Nanobody substitutions against dTDP-4-dehydrorhamnose 3,5-epimerase

The binder, a 125-residue nanobody, covered a surface of dTDP-4-dehydrorhamnose 3,5-epimerase (FCB group) formed by a helix and neighbouring loops and strands, with a mix of charged and aromatic side chains. All structures and binding outcomes described here were computed, not measured.

Target sequence: MDGVRLLELVRVPDSRGSFLELFRMKWLEDLFTDQVQVNCSISRAGVLRGMHYHERQWDLWVPVRGNMNVGLADLRRDSATHGTAVTLRMGGDDPRGLLIPPGVAHGYAALSDIILIYVVNRYYDGTDEFGTAWDDPALGIEWGLKDPLLSERDRDNPGTGW

Starting nanobody: EVQLVESGGGLVQPGGSLRLSCAASGFTVSSYYIAWFRQAPGKEREGVSGILSDEGMTYYADSVKGRFTISSDNAKNTVYLQMNSLRPEDTAVYYCARLLSGSGGRGGSDRFAYWGKGTLVTVSS

A model of the two together, with the target as the first chain:
Amino acid sequence: MDGVRLLELVRVPDSRGSFLELFRMKWLEDLFTDQVQVNCSISRAGVLRGMHYHERQWDLWVPVRGNMNVGLADLRRDSATHGTAVTLRMGGDDPRGLLIPPGVAHGYAALSDIILIYVVNRYYDGTDEFGTAWDDPALGIEWGLKDPLLSERDRDNPGTGW
Amino acid sequence: EVQLVESGGGLVQPGGSLRLSCAASGFTVSSYYIAWFRQAPGKEREGVSGILSDEGMTYYADSVKGRFTISSDNAKNTVYLQMNSLRPEDTAVYYCARLLSGSGGRGGSDRFAYWGKGTLVTVSS
């Protein structure tokens, strides 16, 4: 999917646990130049959050505990990958960052209790968060949850309209 | 059925205070972006403040920052607008509204799907 990247991170283990550098602005200096906001999303197993997209914001997702399925859908009409959706497994035992461009809808299904750290390049002000239905049949996303728990808002999103 | 009912408007002197209420039914108020708009006579409707309680987000127009406070009482399914240090230019009909599902906020009144009937606030000596 065009503009989506997986960043391979380095976990340094020892007898007490491990150390993981999650983000450095220099890794993405063309995108993270002036605004950086770091958020933490904590979900119990069975929770689904999404799908959300932005018109201007970039997201870097780093799951640090647990396992999740990530769903992505390319809503960008001028993209070579427009109208495609992908599913990928992510977890804290395989430390990777997922870079998500504007116009790519994203969500996750918590397969276990999870902690997701995500870094964004715009401060949240309520103007740049849009939603599309997580269960739109056109997406073909296999979330891996039988009866996911979503917020009322996430259940109420419109279809993709591809 | 989604409904929004405003209350708490009235006549107040400059420098005074009022608290407006927006009682919601048919949906969980904390799960949606709820905004207050106002419309003065002869003027276009303008956004005043908004809240998305489940995301910890609040918004204030520059003209009301520091004077108005938006909050929610999720047990009562109600959003409040505490208006302090009121000025004559705050005179307007105040509306609460819920954002259209899947839309980004602050795009203007055309992005809001559900509206109350409004409550009149008059600031005059």

Numbering runs sequentially along each chain, without an antibody scheme. Substitutions were always in the nanobody's binding loops, CDR1 to CDR3. Each trial was built on and compared with the reference, the best design up to that point.

Trial 1. With arginine in place of Gly104 and serine in place of Gly107, both in CDR3, the design was expected to be a stronger binder and became the reference. Gly104 had only grazed the target, whereas arginine packed against target Tyr53 and hydrogen-bonded to the backbone of Leu75, despite the like charge of nearby Arg77. Position 107 had no lasting contact either way. The pose shifted: binder Ser31 and Tyr33 gained hydrogen bonds to the target backbone, while Ser101 and Gly102 lost theirs to target Asp156 and Gly131. Arginine's reach may have helped, but it was not tested alone.

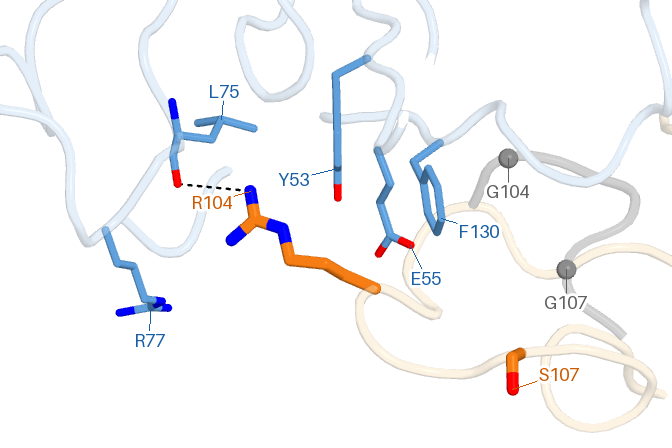
Arg104 and Ser107 near target Tyr53, Leu75 and Arg77, with the old binder laid onto the new pose (old side chains gray, new orange, target blue). Only one of the repeated predictions is pictured each time, with dashes for its possible hydrogen bonds; the text goes by what most predictions agree on, which may be fewer bonds.

Trial 2. Tyrosine in place of Thr58 and glycine in place of Tyr59, in CDR2, left predicted binding about the same, and the reference stood. Either residue at 58 only brushed target Tyr124. Tyr59's packing on target Asp125 disappeared, as did binder Tyr33's hydrogen bond to that residue, suggesting that these contacts mattered little.

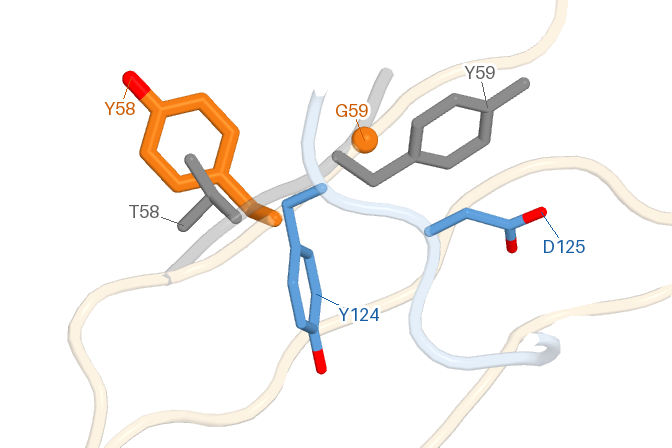
Tyr58 and Gly59 with target Tyr124 and Asp125.

Trial 3. Asparagine in place of both Tyr32 and Tyr33, in CDR1, was expected to give a much weaker binder. Tyr32 had lain against target Glu152, Arg153 and Asp156 in the helix, hydrogen-bonding to Asp156. Tyr33 had packed on target Tyr124 and Gly126. The variant could not be placed reliably, perhaps because short amides could not replace the broad rings.

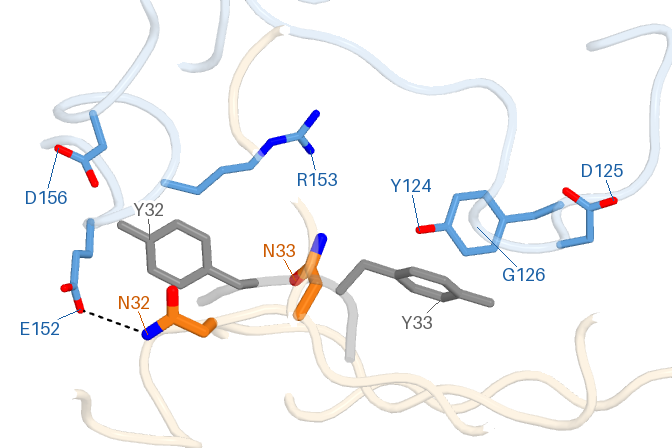
Asn32 and Asn33 with target Tyr124, Gly126, Glu152, Arg153 and Asp156.

Trial 4. Glycine in place of Ser103, in CDR3, was expected to make a stronger binder and was carried forward. Both residues made only glancing contact with target Phe130, so direct contacts did not explain the gain. Elsewhere, binder Ser101 gained packing on target Asn157, Tyr32 lost its packing on Asp156, and binder Glu55 lost a salt bridge to Arg49. Glycine's backbone freedom may have let the loop settle better.

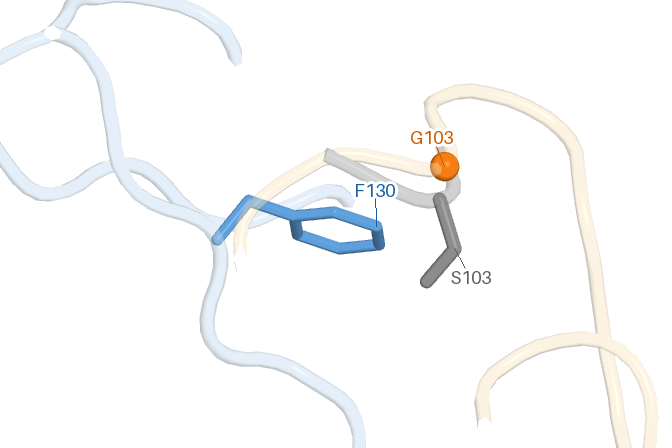
Gly103 with target Phe130.

Trial 5. A design with arginine in place of Phe27 (CDR1) and threonine in place of Arg104 was expected to be a far weaker binder. Phe27 had scarcely reached target Glu152, and threonine removed the like-charge pairing with target Arg77, yet no dependable pose emerged. The contacts did not explain this, though Phe27 may have supported the fold of CDR1.

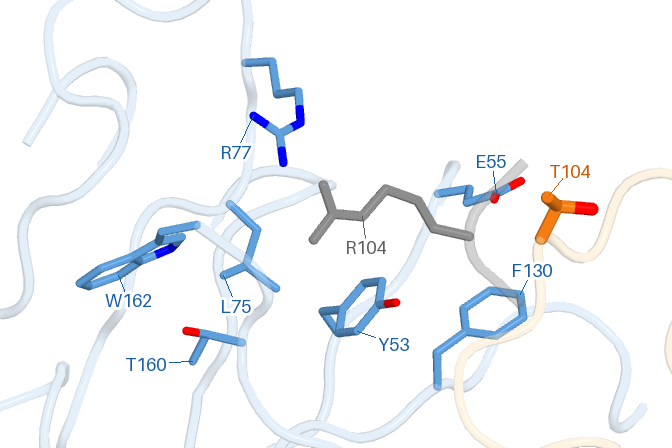
Thr104 with target Tyr53, Leu75, Arg77 and Thr160.

Trial 6. Serine in place of Tyr32, on its own, was expected to give a much weaker binder. Tyrosine had packed on target Glu152 and Arg153 while hydrogen-bonding to Asp156, and without it the pose was uncertain. Serine kept a hydroxyl but probably lacked the reach and surface to use it there.

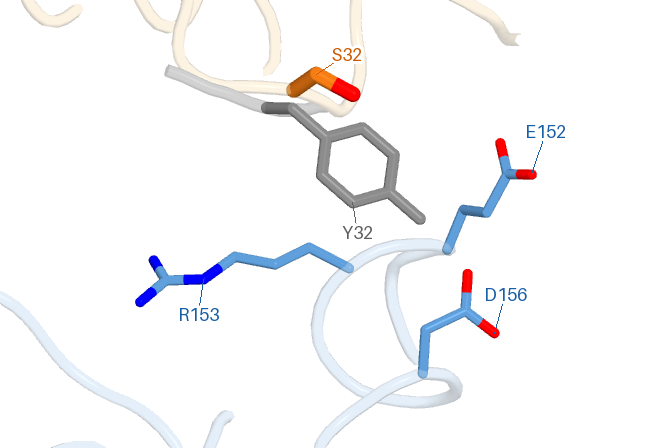
Ser32 with target Glu152, Arg153 and Asp156.

Trial 7. Histidine in place of Arg98, glycine in place of Ser101 and tryptophan in place of Arg111, all in CDR3, were expected to yield a far weaker binder. Arg98 had formed a salt bridge with target Asp156, Ser101 had hydrogen-bonded to Asn157, and Arg111 had packed on Phe130 while bonding to the backbone of Thr127 and Glu129. Any of these changes could have left the variant without a settled position.

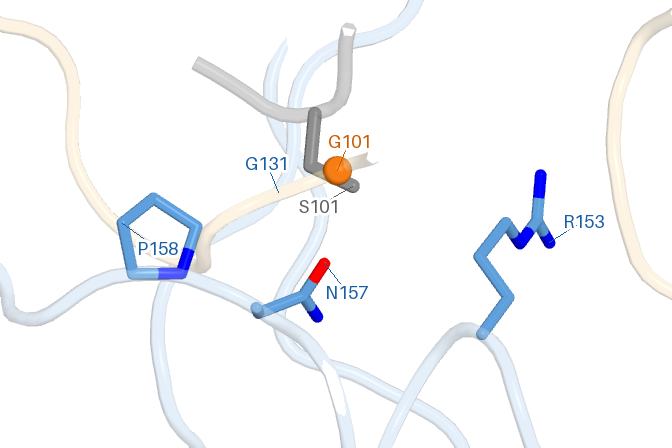
Gly101 laid onto the earlier pose, with target Gly131, Arg153 and Asn157.

Trial 8. With arginine in place of Tyr32 and tryptophan in place of Tyr33, a much weaker binder was expected, and its placement was unreliable. Arginine could in principle have paired with target Asp156, but would also have approached Arg153. Tryptophan may have been too bulky against target Tyr124 and Gly126.

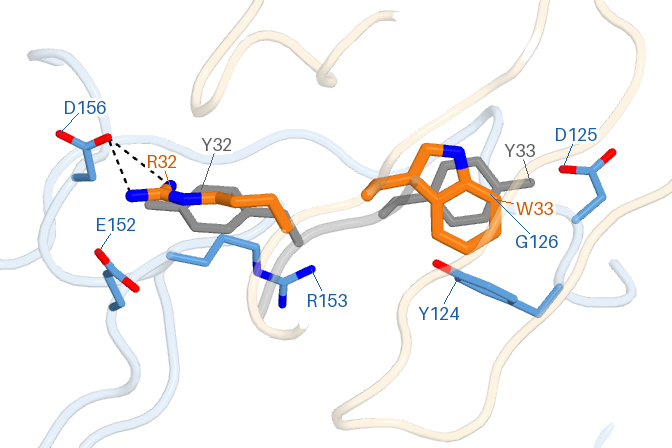
Arg32 and Trp33 with target Tyr124, Gly126, Arg153 and Asp156.

Trial 9. Isoleucine in place of Met57 and glutamate in place of Tyr59 (CDR2), with tyrosine in place of Leu99 (CDR3), were expected to make a far weaker binder. Met57 had packed on target Tyr124 and Tyr59 on Asp125, while Leu99 had skimmed Gly126 and Glu129. No convincing pose remained. Since trial 2 had tolerated losing Tyr59, repulsion from Asp125 or poor fit at 57 or 99 seemed likelier causes.

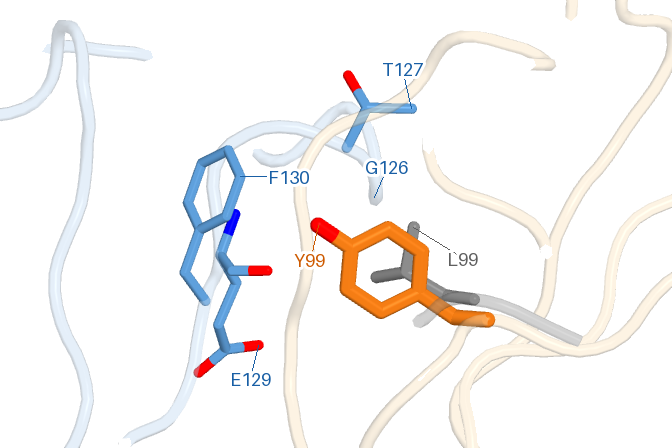
Tyr99 laid onto the earlier pose, with target Gly126, Thr127, Glu129 and Phe130.

Trial 10. Valine in place of Ile34 (CDR1), methionine in place of Ser101 and lysine in place of Arg106 (CDR3) were expected to give a stronger binder, and all three entered the reference. Methionine gave up serine's contacts with target Asn157, kept the backbone hydrogen bond to Gly131, and packed against Glu129, Phe130, Gly131 and Arg153. Positions 34 and 106 had no persistent contact before or after. The broader packing may have contributed, but was not isolated.

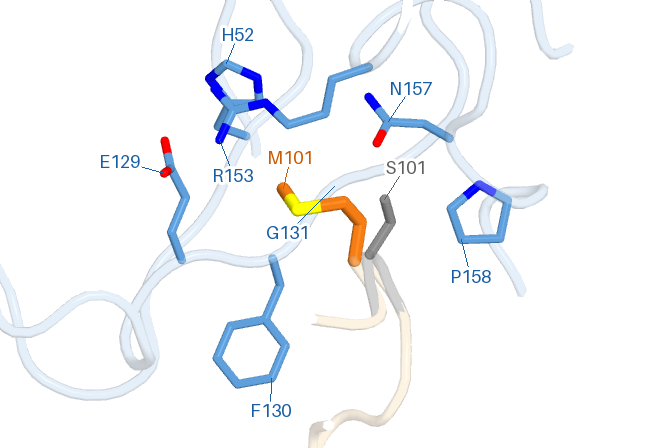
Met101 with target Glu129, Phe130, Gly131, Arg153 and Asn157.

Trial 11. Proline in place of Arg98 and leucine in place of Gly103 were expected to produce a much weaker binder, and the pose was left in doubt. Proline could not keep the salt bridge to target Asp156. Both substitutions would also have restricted the CDR3 backbone, including where glycine had lightly met target Phe130.

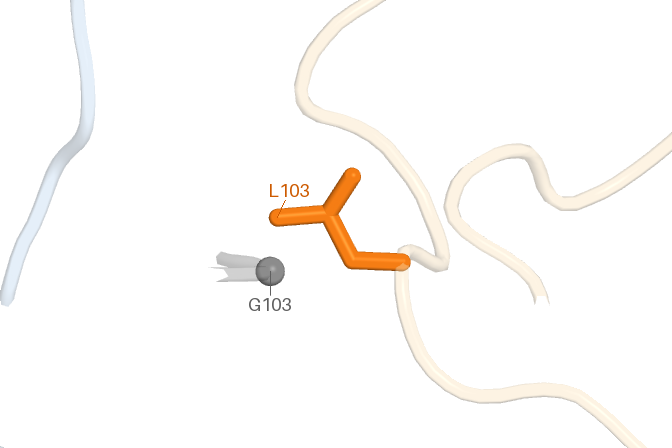
Leu103 laid onto the earlier pose, with no target residue close enough to draw.

Trial 12. Phenylalanine in place of Tyr32 was expected to give a far weaker binder. It kept the ring that had packed on the target helix and removed only the hydroxyl that had bonded to Asp156, yet no reliable pose survived. Together with trial 6, this suggested that the position needed both ring and hydroxyl.

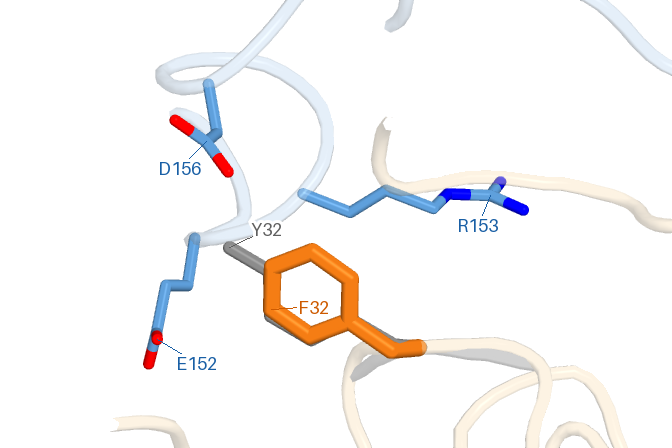
Phe32 laid onto the earlier pose, with target Glu152, Arg153 and Asp156.

Trial 13. For arginine in place of Gly102 and aspartate in place of Lys106, in CDR3, the expectation was a much weaker binder. Gly102 had just reached target Pro158 and Lys106 had held no regular contact, so lost contacts did not account for the uncertain placement. Added bulk at 102 or an acid facing this largely acidic surface could have been responsible.

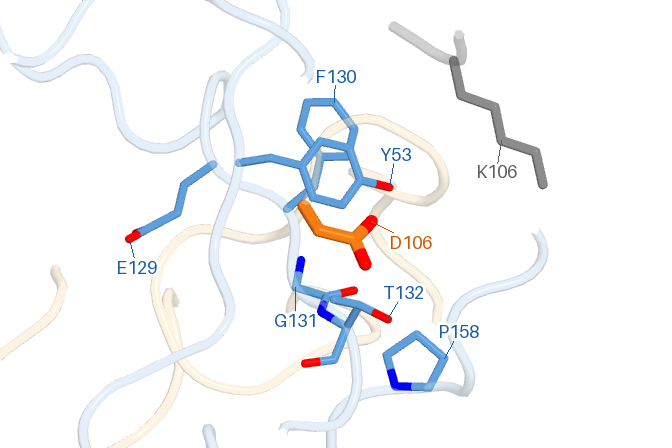
Asp106 laid onto the earlier pose, with target Glu129, Phe130 and Pro158.

Trial 14. Arginine in place of Tyr33 and threonine in place of Arg111 were expected to make a far weaker binder, with no dependable pose. Both original residues had gripped the same target loop, Tyr33 at Tyr124, Asp125 and Gly126, and Arg111 at Thr127 and Phe130. Their shares of the loss could not be separated.

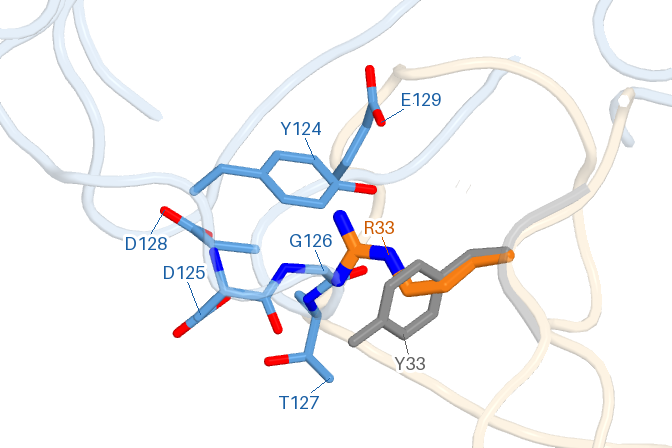
Arg33 laid onto the earlier pose, with target Tyr124, Asp125 and Gly126.

Trial 15. Serine in place of Arg111 alone was expected to give a much weaker binder, and the complex could not be modelled with confidence. Arginine's long side chain had lain on target Phe130 and hydrogen-bonded to the backbone of Thr127. Serine was presumably too short for either role.

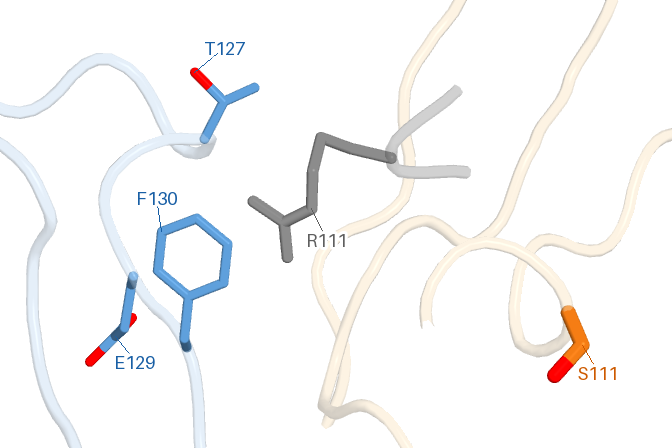
Ser111 laid onto the earlier pose, with target Thr127, Glu129 and Phe130.

Trial 16. With serine in place of Met101 and glutamate in place of Ser109, in CDR3, the design was expected to be a stronger binder and became the reference. Serine traded methionine's packing for packing and a hydrogen bond on target Asp156, while position 109 stayed free of lasting contacts. Binder Glu55 regained salt bridges to target Arg49 and Arg153, and Gly102 took over the backbone bond to Gly131. Binder Tyr33 and Tyr59 lost their contacts with target Asp125, and Gly105 its bond to target Glu55. Position 101 had now changed in both directions in improved designs, so its best residue probably depended on the rest of the loop.

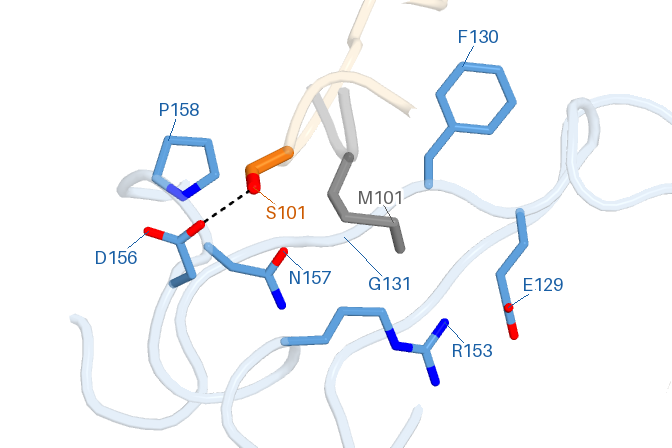
Ser101 with target Gly131, Arg153, Asp156 and Asn157.

Trial 17. Alanine in place of Glu55 (CDR2), glutamate in place of Arg104 and asparagine in place of Arg111 were expected to yield a far weaker binder, whose pose was unresolved. The replaced side chains had supplied salt bridges to target Arg49 and Arg153, hydrogen bonds to the backbone of Leu75, Thr160 and Glu129, and packing on Phe130. Any attraction between the new glutamate and target Arg77 apparently did not compensate.

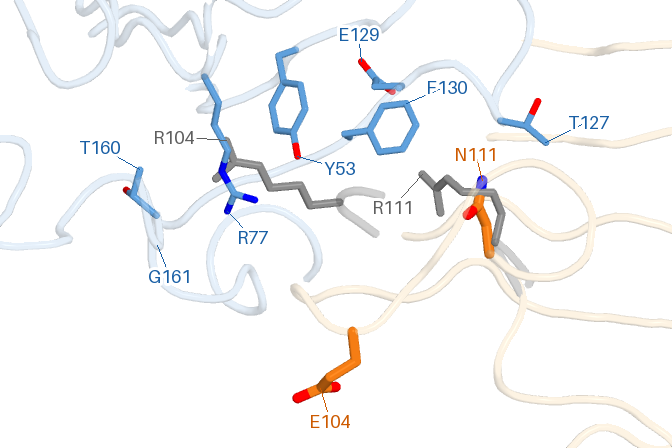
Glu104 and Asn111 laid onto the earlier pose, with target Arg77, Glu129, Phe130 and Thr160.

Trial 18. Tyrosine in place of Ser31, in CDR1, was expected to give a much weaker binder. Serine had hydrogen-bonded to the backbone of target Glu152 and Arg153. Tyrosine packed on Ser151 and Glu152 instead, bonding to Arg153 through its own backbone. Despite some new contacts with the target's Tyr124 loop, binder Tyr32 and Ser101 lost their packing on Asp156, and binder Glu55 lost its bridge to Arg49 and lay near the like-charged Glu129. The ring probably pushed the nanobody out of its fit against the helix.

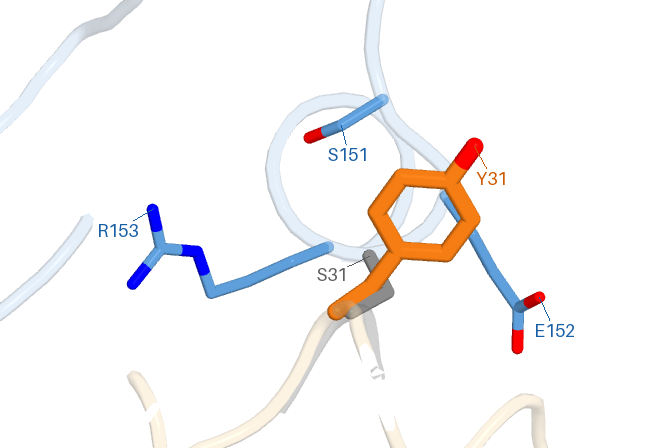
Tyr31 with target Ser151, Glu152 and Arg153.

The best design overall came from trial 16. It carried Val34, Gly103, Arg104, Lys106, Ser107 and Glu109, had a confidently modelled interface, and was expected to be a far stronger binder than the starting nanobody.

Final nanobody: EVQLVESGGGLVQPGGSLRLSCAASGFTVSSYYVAWFRQAPGKEREGVSGILSDEGMTYYADSVKGRFTISSDNAKNTVYLQMNSLRPEDTAVYYCARLLSGGRGKSGEDRFAYWGKGTLVTVSS

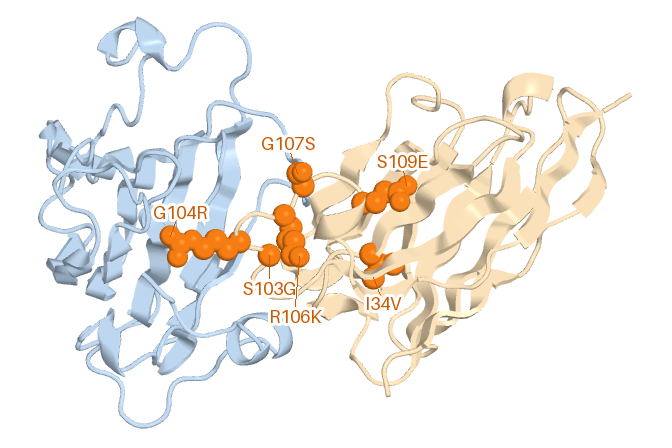
The final complex, with the target pale blue, the binder pale orange and side chains that differ from the start as orange spheres.

Against the target helix, the predictions favored tyrosine at binder position 32, with both ring and hydroxyl, and a small hydrogen-bonding serine at 31. On the neighbouring loop they favored a long arginine at 111, reaching the backbone and Phe130, and flexible glycine at 103. Single substitutions supported these four choices. Less direct evidence favored Arg98 for target Asp156, Glu55 for target Arg49 and Arg153, Tyr33 on Tyr124 and Gly126, and Arg104 for backbone hydrogen bonds. Position 101 accepted serine or methionine. The predictions argued against replacing Tyr32, shortening Arg111 or putting a bulky ring at 31 and, more tentatively, against crowding or stiffening the glycines at 102 and 103.